Researcher: The target is a thioesterase domain-containing protein from Bacteroidota.

Target sequence: MKNHFKKLEEMYLKANINSIVFDSSTILIKEGEAKISLNVSEKYFHALGAIHGCVYFKLLDDAAYFSVSSIVKDYFILTTSFQINILKPVKRGQIHAIGKVKFSSKNLFTAQSSLFNEQGVEVAFGTGNFVLSKSELTKNIGY

Starting binder: SAEIRAQFEADWRGDVAQLDQIFAANLVVAVGDDDDDDDGFYRSYQINAEDHRAIMAIFERMAPRLEEYRRS

Modelled complex:
């Protein structure tokens, strides 16, 4: 369990998208839960000077995904759908997402995630559905 | 250089426009304008597996563009 969580955290941080674009990201995984933080930067802004909707999605999806992946050994999971609710604009500060497994079976999973601003206010939330895949977690993908 | 910055900004704007198109196509509820916060702003989206993969592919190609810009 501890080795699995650390391997997932390293895989996340080594991925190009996270190390280059979302490069202030942190991730902490425990059984059934993932927490991801990001420092807001102007590169994430849309024309009106607040983070783009895709940033909310990215953090909510990753937190939900890795909360499920924390309880799934040996194989990748795949997102089959994700529902997102954006409640407030975000313009600055550190934000963090918390993802938690909601439903778990042999092949099907549901997780929920919430995104909070620096003041601890929920600015977005979502629900993801995932399926077990036949693709193995291996070191050549950063695991 | 000015040419590298202009190319990066054009490519980045193109990636953001594609993300905007995907999100617009998946919009379920929209309330309020994109003005400042607190005026009843709300958006919800439902993203299927195909569009999820498309969003992730766009993120993946943004990484090398940003890296090149930082080095310039």
């Amino acid at each position: 369990m501890k080795n699995h969580f650390k391997k997932l955290e390293e895989m996340y941080l080594k991925a190009n998208i996270n190390s280059i674009v979302f490069d202030s990201s942190t991730i902490l995984i425990k059984e059934g839960e993932a927490k991801i933080s990001l420092n807001v930067s102007e590169k994430y802004f849309h024309a009106l000077g607040a983070i783009h909707g895709c940033v909310y999605f990215k953090l909510l999806d990753d937190a939900a995904y890795f909360s499920v992946s924390s309880i799934v050994k040996d194989y990748f999971i795949l997102t089959t759908s994700f529902q997102i609710n954006i409640l407030k604009p975000v313009k600055r500060g550190q934000i963090h997402a918390i993802g938690k497994v909601k439903f778990s079976s042999k092949n099907l999973f549901t997780a929920q995630s919430s995104l909070f601003n620096e003041q601890g206010v929920e600015v977005a939330f979502g629900t993801g559905n995932f399926v077990l895949s036949k693709s193995e977690l291996t070191k050549n993908i950063g695991y | 250089s000015a040419e590298i910055r202009a190319q990066f900004e054009a490519d980045w704007r193109g990636d953001v426009a594609q993300l905007d198109q995907i999100f617009a196509a998946n919009l379920v509820v929209a309330v309020g304008d994109d003005d400042d916060d607190d005026d009843g702003f709300y958006r919800s989206y439902q993203i299927n597996a195909e569009d999820h993969r498309a969003i992730m592919a766009i993120f993946e190609r943004m990484a090398p563009r940003l890296e090149e810009y930082r080095r310039s």

Modeller: Every structure and binding effect discussed here is a computational prediction, not a measurement.

Researcher: Does M62D, in the binder's second helix, hurt predicted binding?

Modeller: No, it is essentially unchanged. Methionine only grazes target V21, and aspartate only grazes target N16, so the position seems peripheral. Nearby contacts reshuffle, and the starting design stays as the reference.

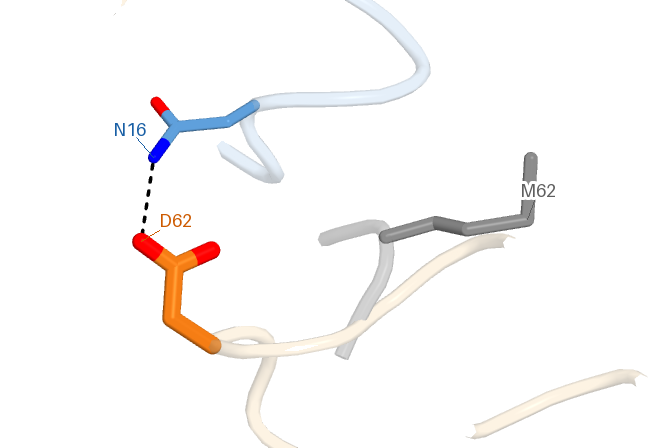
M62D near target N16, with the old side chain (overlaid on the new pose) gray, the new one orange and target residues blue. In every panel, a dashed line is a polar contact in that particular model; some don't hold up in repeat predictions, and the text doesn't count them.

Researcher: Is predicted binding lower or higher after L19H, in the first helix?

Modeller: Lower, so we keep leucine. Both side chains rest against target C54, but the more polar histidine probably suits that nonpolar contact less well. Binder M56 and F59 also lose contact with target F57.

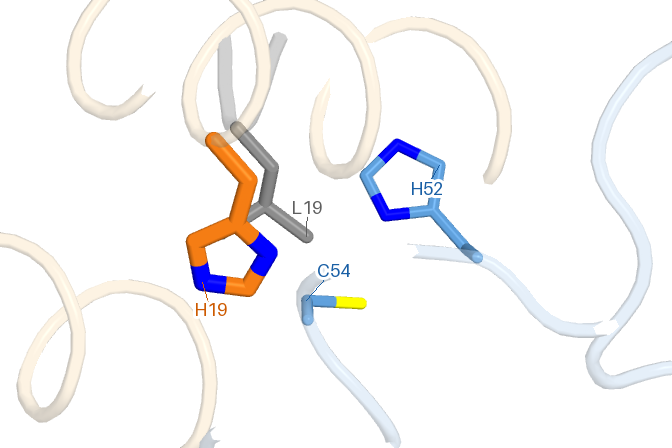
L19H beside target H52 and C54.

Researcher: Do D34N in the loop and A49V in the second helix leave modelled affinity intact?

Modeller: Yes, with no gain to carry forward. Aspartate leans on target L48, while asparagine instead meets and hydrogen-bonds to target H46. Valine keeps alanine's packing and backbone hydrogen bond with target T80.

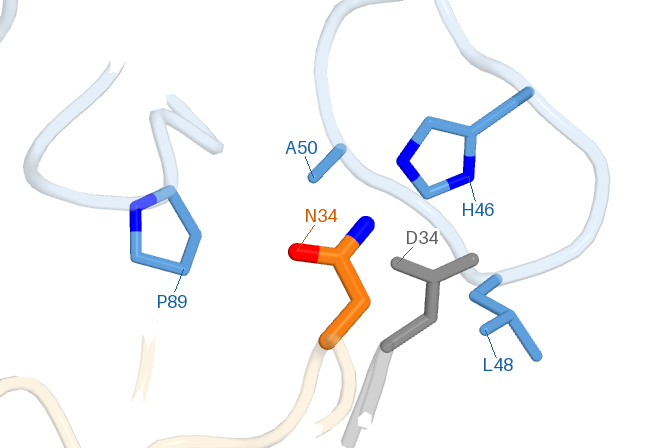
D34N among target H46, L48, A50 and P89.

Researcher: Is the Y45F candidate, altered in the second strand, a weaker or stronger partner?

Modeller: Neither, by prediction, so tyrosine stays. Both residues hydrogen-bond to target I84 backbone to backbone, which does not require tyrosine's hydroxyl.

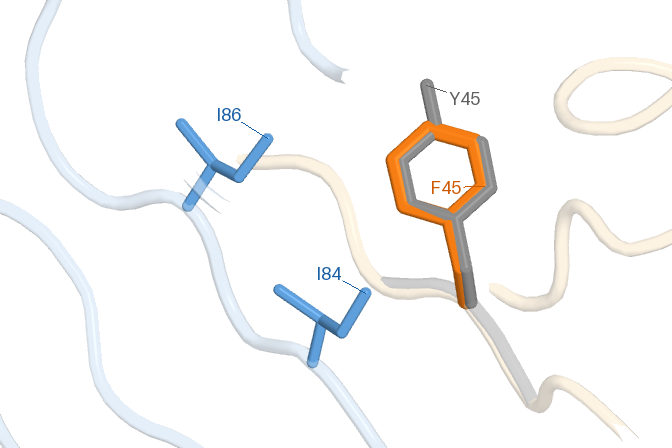
Y45F beside target I84 and I86.

Researcher: Does N48R, at the end of that strand, impair computed binding?

Modeller: No, it is left intact. Asparagine and arginine both just skim target T80 and S81, and the added charge finds no partner. The reference stands.

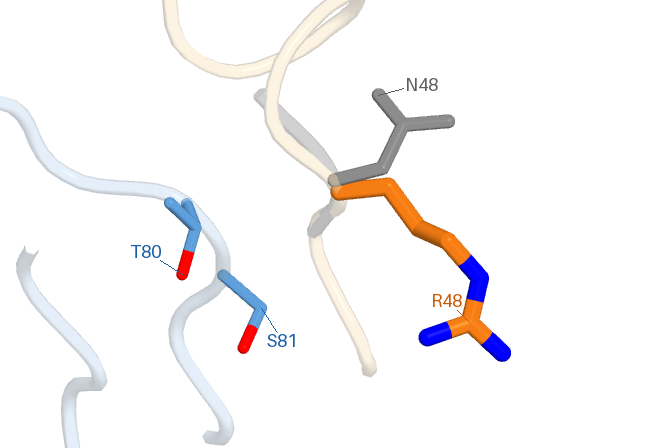
N48R near target T80 and S81.

Researcher: Does F59I, in the second helix, hurt predicted binding?

Modeller: No, it stays about level. Phenylalanine spans target I17, F22, C54, F57 and K58, whereas isoleucine reaches only I17 and K58. The ring's extra reach seems dispensable, though the reference retains it.

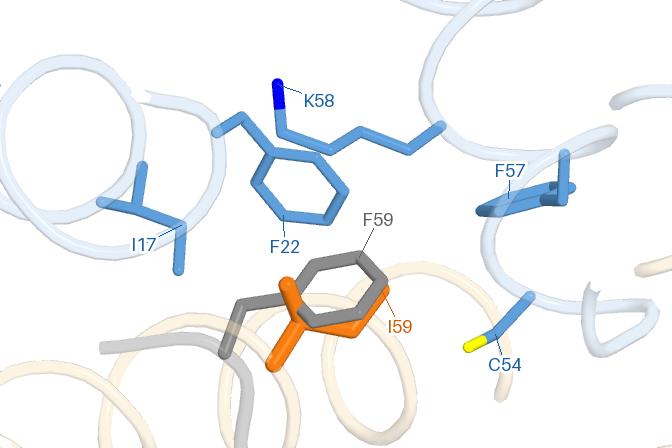
F59I facing target I17, F22, C54, F57 and K58.

Researcher: Is modelled binding lower or higher after D20L, in the first helix?

Modeller: Essentially the same, so aspartate remains. Its hydrogen bond to target H52 gives way to leucine packing against that residue. A histidine ring can accept either kind of neighbour, which may explain the even trade.

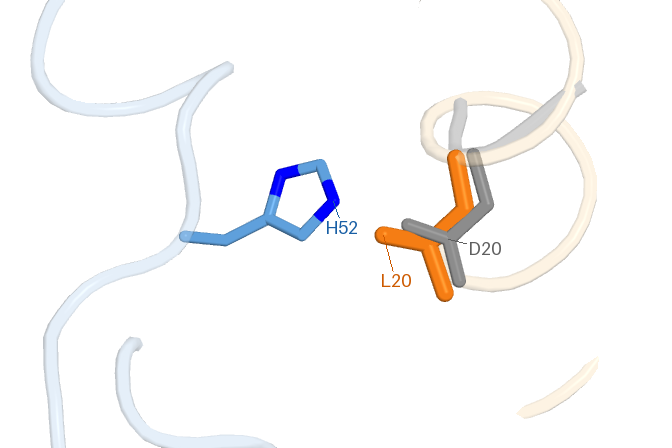
D20L beside target H52.

Researcher: Do the loop substitution D37Q and the helix substitution F59L leave predicted affinity intact?

Modeller: Yes, and neither is adopted. Aspartate has no stable contact, and glutamine merely brushes target K91. Leucine holds target I17, F22 and K58 but gives up C54 and F57, again suggesting that a smaller hydrophobic residue suffices.

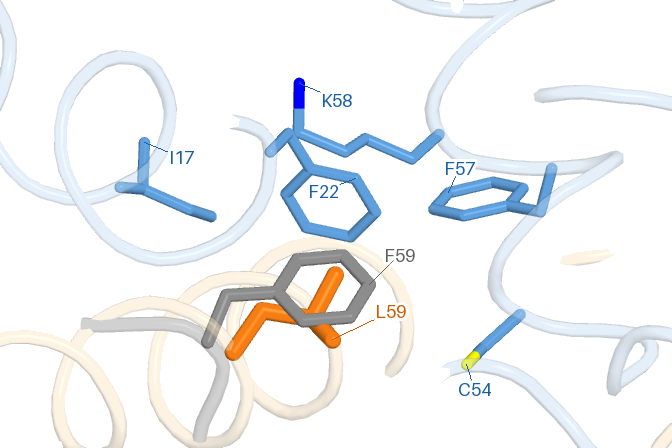
F59L facing target I17, F22, C54, F57 and K58.

Researcher: Is F23V, in the first helix, a weaker or stronger partner?

Modeller: Weaker, the prediction says, so it is dropped. Phenylalanine covers target G53, C54 and F57, while valine reaches only C54. Glycine has no side chain, and the short, branched valine probably leaves the space over G53 unfilled.

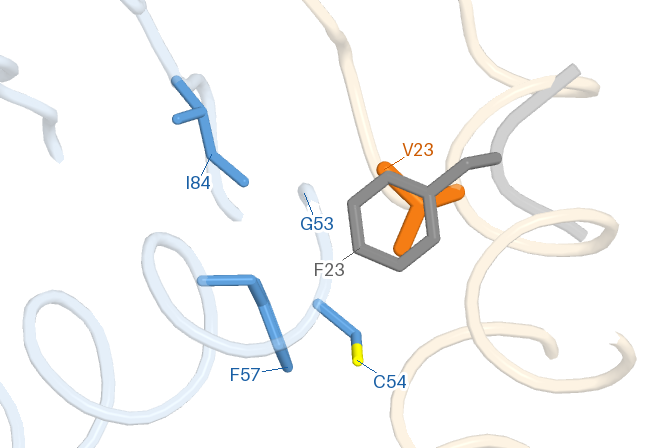
F23V facing target G53, C54, F57 and I84.

Researcher: Do L19S in the first helix and Q46S in the second strand impair computed binding?

Modeller: Yes, severely, and the reference is kept. Leucine's packing on target C54 and glutamine's on target Q83 both dwindle to glancing contacts. Small, polar serine probably replaces too little of the lost surface, but this candidate alone cannot divide the blame.

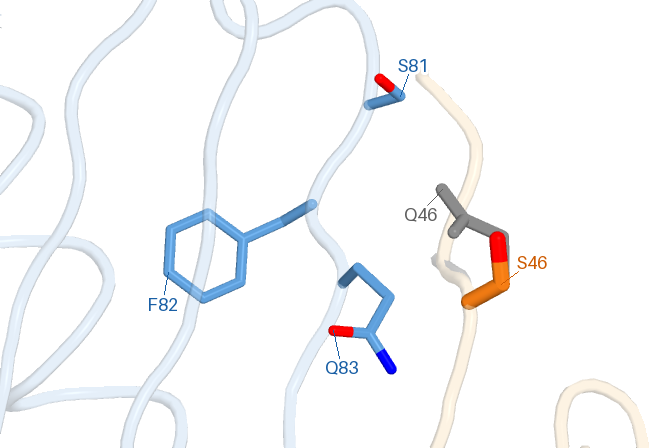
Q46S near target S81, F82 and Q83.

Researcher: Does Q46G by itself hurt predicted binding?

Modeller: No, it is essentially unchanged, and glutamine stays. Glycine also gives up the packing on target Q83, while binder D34 picks up target P89. Since this side chain is expendable, L19S becomes the likelier cause of the previous drop.

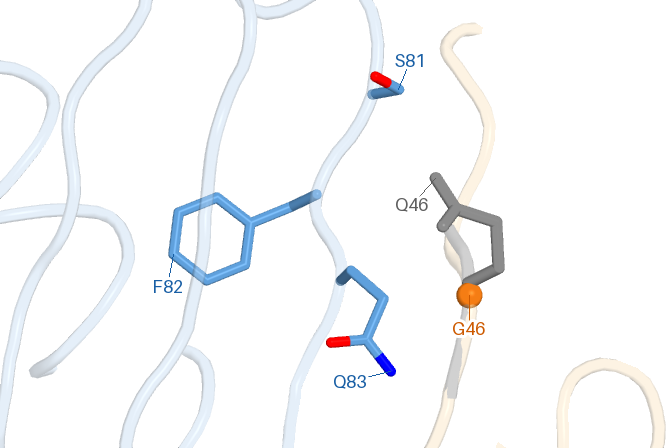
Q46G near target S81, F82 and Q83.

Researcher: Is modelled binding lower or higher after F23M?

Modeller: Higher, and this candidate becomes the reference. Methionine covers target G53 and C54 as phenylalanine does, though it loses F57 in this model. Binder M56 gains target K58, while other contacts along the second helix fade. A long, flexible chain may fit over G53 better than a rigid ring or a short valine, but the contacts alone do not explain the gain.

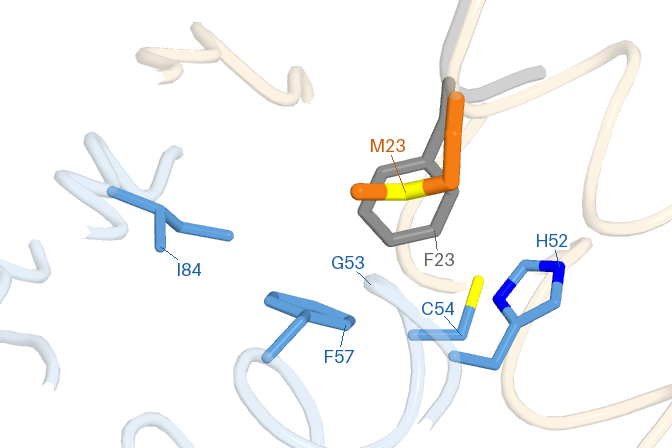
F23M facing target H52, G53, C54, F57 and I84.

Researcher: Do V16W in the first helix and D38E in the loop leave predicted affinity intact?

Modeller: No, it actually increases, and both enter the reference. Valine scarcely reaches target H52, whereas tryptophan lies against target Y44, H52 and V55 and hydrogen-bonds to the backbone of target K43. Binder W12 now packs and hydrogen-bonds at K43 too. Meanwhile, aspartate's salt bridge to target K88 becomes a faint contact with glutamate. The broader aromatic packing is a plausible cause, but neither substitution is tested alone.

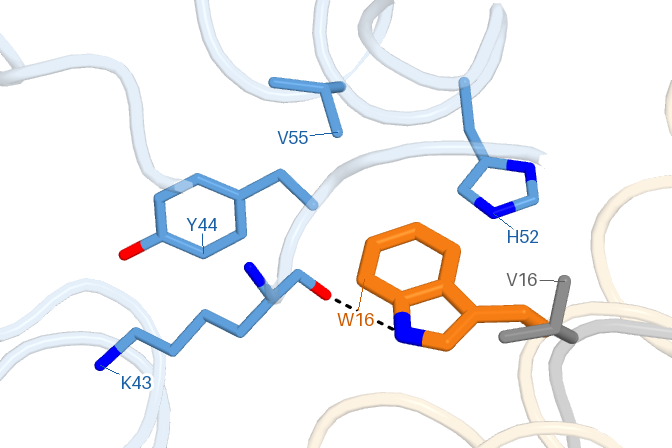
V16W among target K43, Y44, H52 and V55.

Researcher: Is Q46N a weaker or stronger partner than this new reference?

Modeller: Apparently neither, in the model, so it is not kept. The shorter asparagine loses glutamine's packing and only skims target F82 and Q83, consistent with the tolerance for glycine.

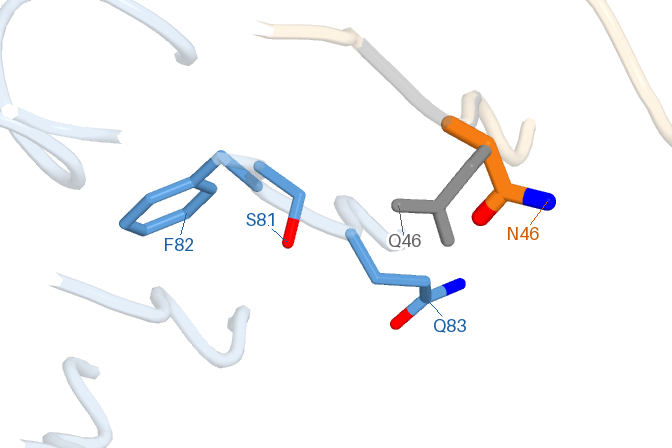
Q46N near target S81, F82 and Q83.

Researcher: Does F41K, in the loop before the second strand, impair computed binding?

Modeller: No, it holds steady, and the reference is unchanged. Phenylalanine lies along target I86, L87, K88 and P89, while lysine hardly meets I86. New contacts may compensate: binder D39 hydrogen-bonds to target H46, and binder R43 packs against I86.

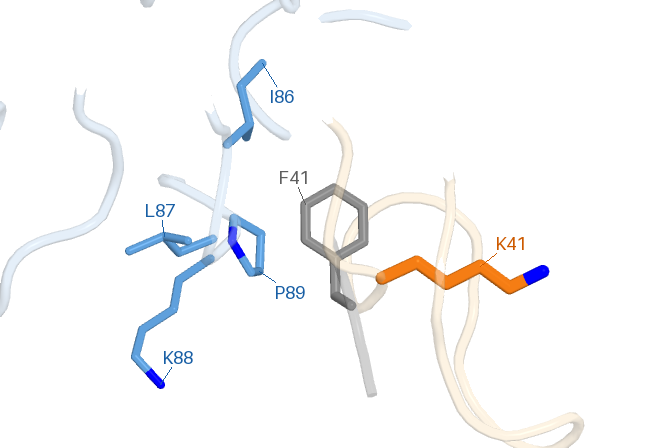
F41K near target I86, L87, K88 and P89.

Researcher: Do W16F in the first helix and R43Q in the second strand hurt predicted binding?

Modeller: No, it is about the same, so neither is carried forward. Phenylalanine keeps target H52 and adds C54, but loses Y44, V55 and the hydrogen bond to K43. Glutamine preserves arginine's backbone pairing with target I86. Tryptophan's own hydrogen bond therefore seems optional when another aromatic ring takes its place.

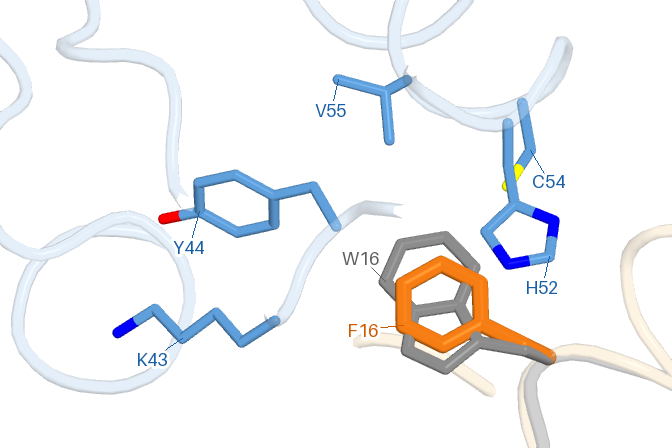
W16F among target K43, Y44, H52, C54 and V55.

Researcher: Which design is best overall?

Modeller: The one carrying V16W, F23M and D38E. It is predicted to bind far better than the starting design, with a confidently modelled interface.

Final binder: SAEIRAQFEADWRGDWAQLDQIMAANLVVAVGDDDDDEDGFYRSYQINAEDHRAIMAIFERMAPRLEEYRRS

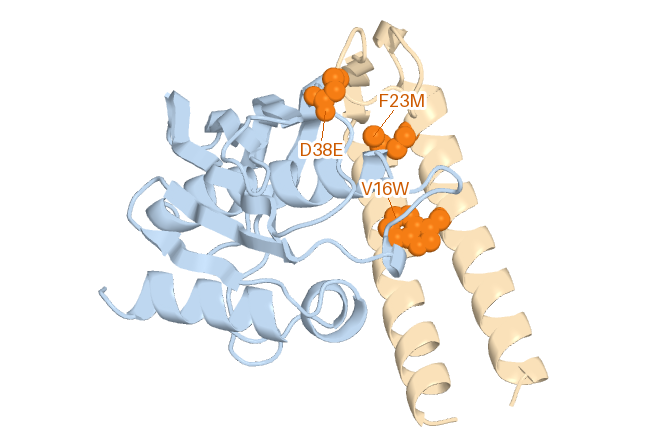
The final complex, with the target pale blue, the binder pale orange and the side chains that differ from the start as orange spheres.

Researcher: What does this target want from a binder?

Modeller: The predictions favor hydrophobic coverage of target H52 through F57 by the binder's first helix. That means leucine at binder position 19 against C54, methionine at 23 over G53, and probably an aromatic ring at 16 against H52. They disfavor polar replacements at 19 and a short side chain such as valine at 23.

Binder positions 43, 45, 47 and 49 make backbone hydrogen bonds to target I86, I84, F82 and T80. The side-chain swaps tried at 43, 45 and 49 preserve that pairing, and 46 can shrink even to glycine.

The second helix meets target F57 through binder H52, I55 and M56, and target I20 through A63, L66 and E67, all of which are untested. Between them, position 59 accepts phenylalanine, leucine or isoleucine. Charge changes at binder positions 20, 41, 48 and 62 make little predicted difference, so the predictions put well-fitted hydrophobic packing on the first helix ahead of added charge.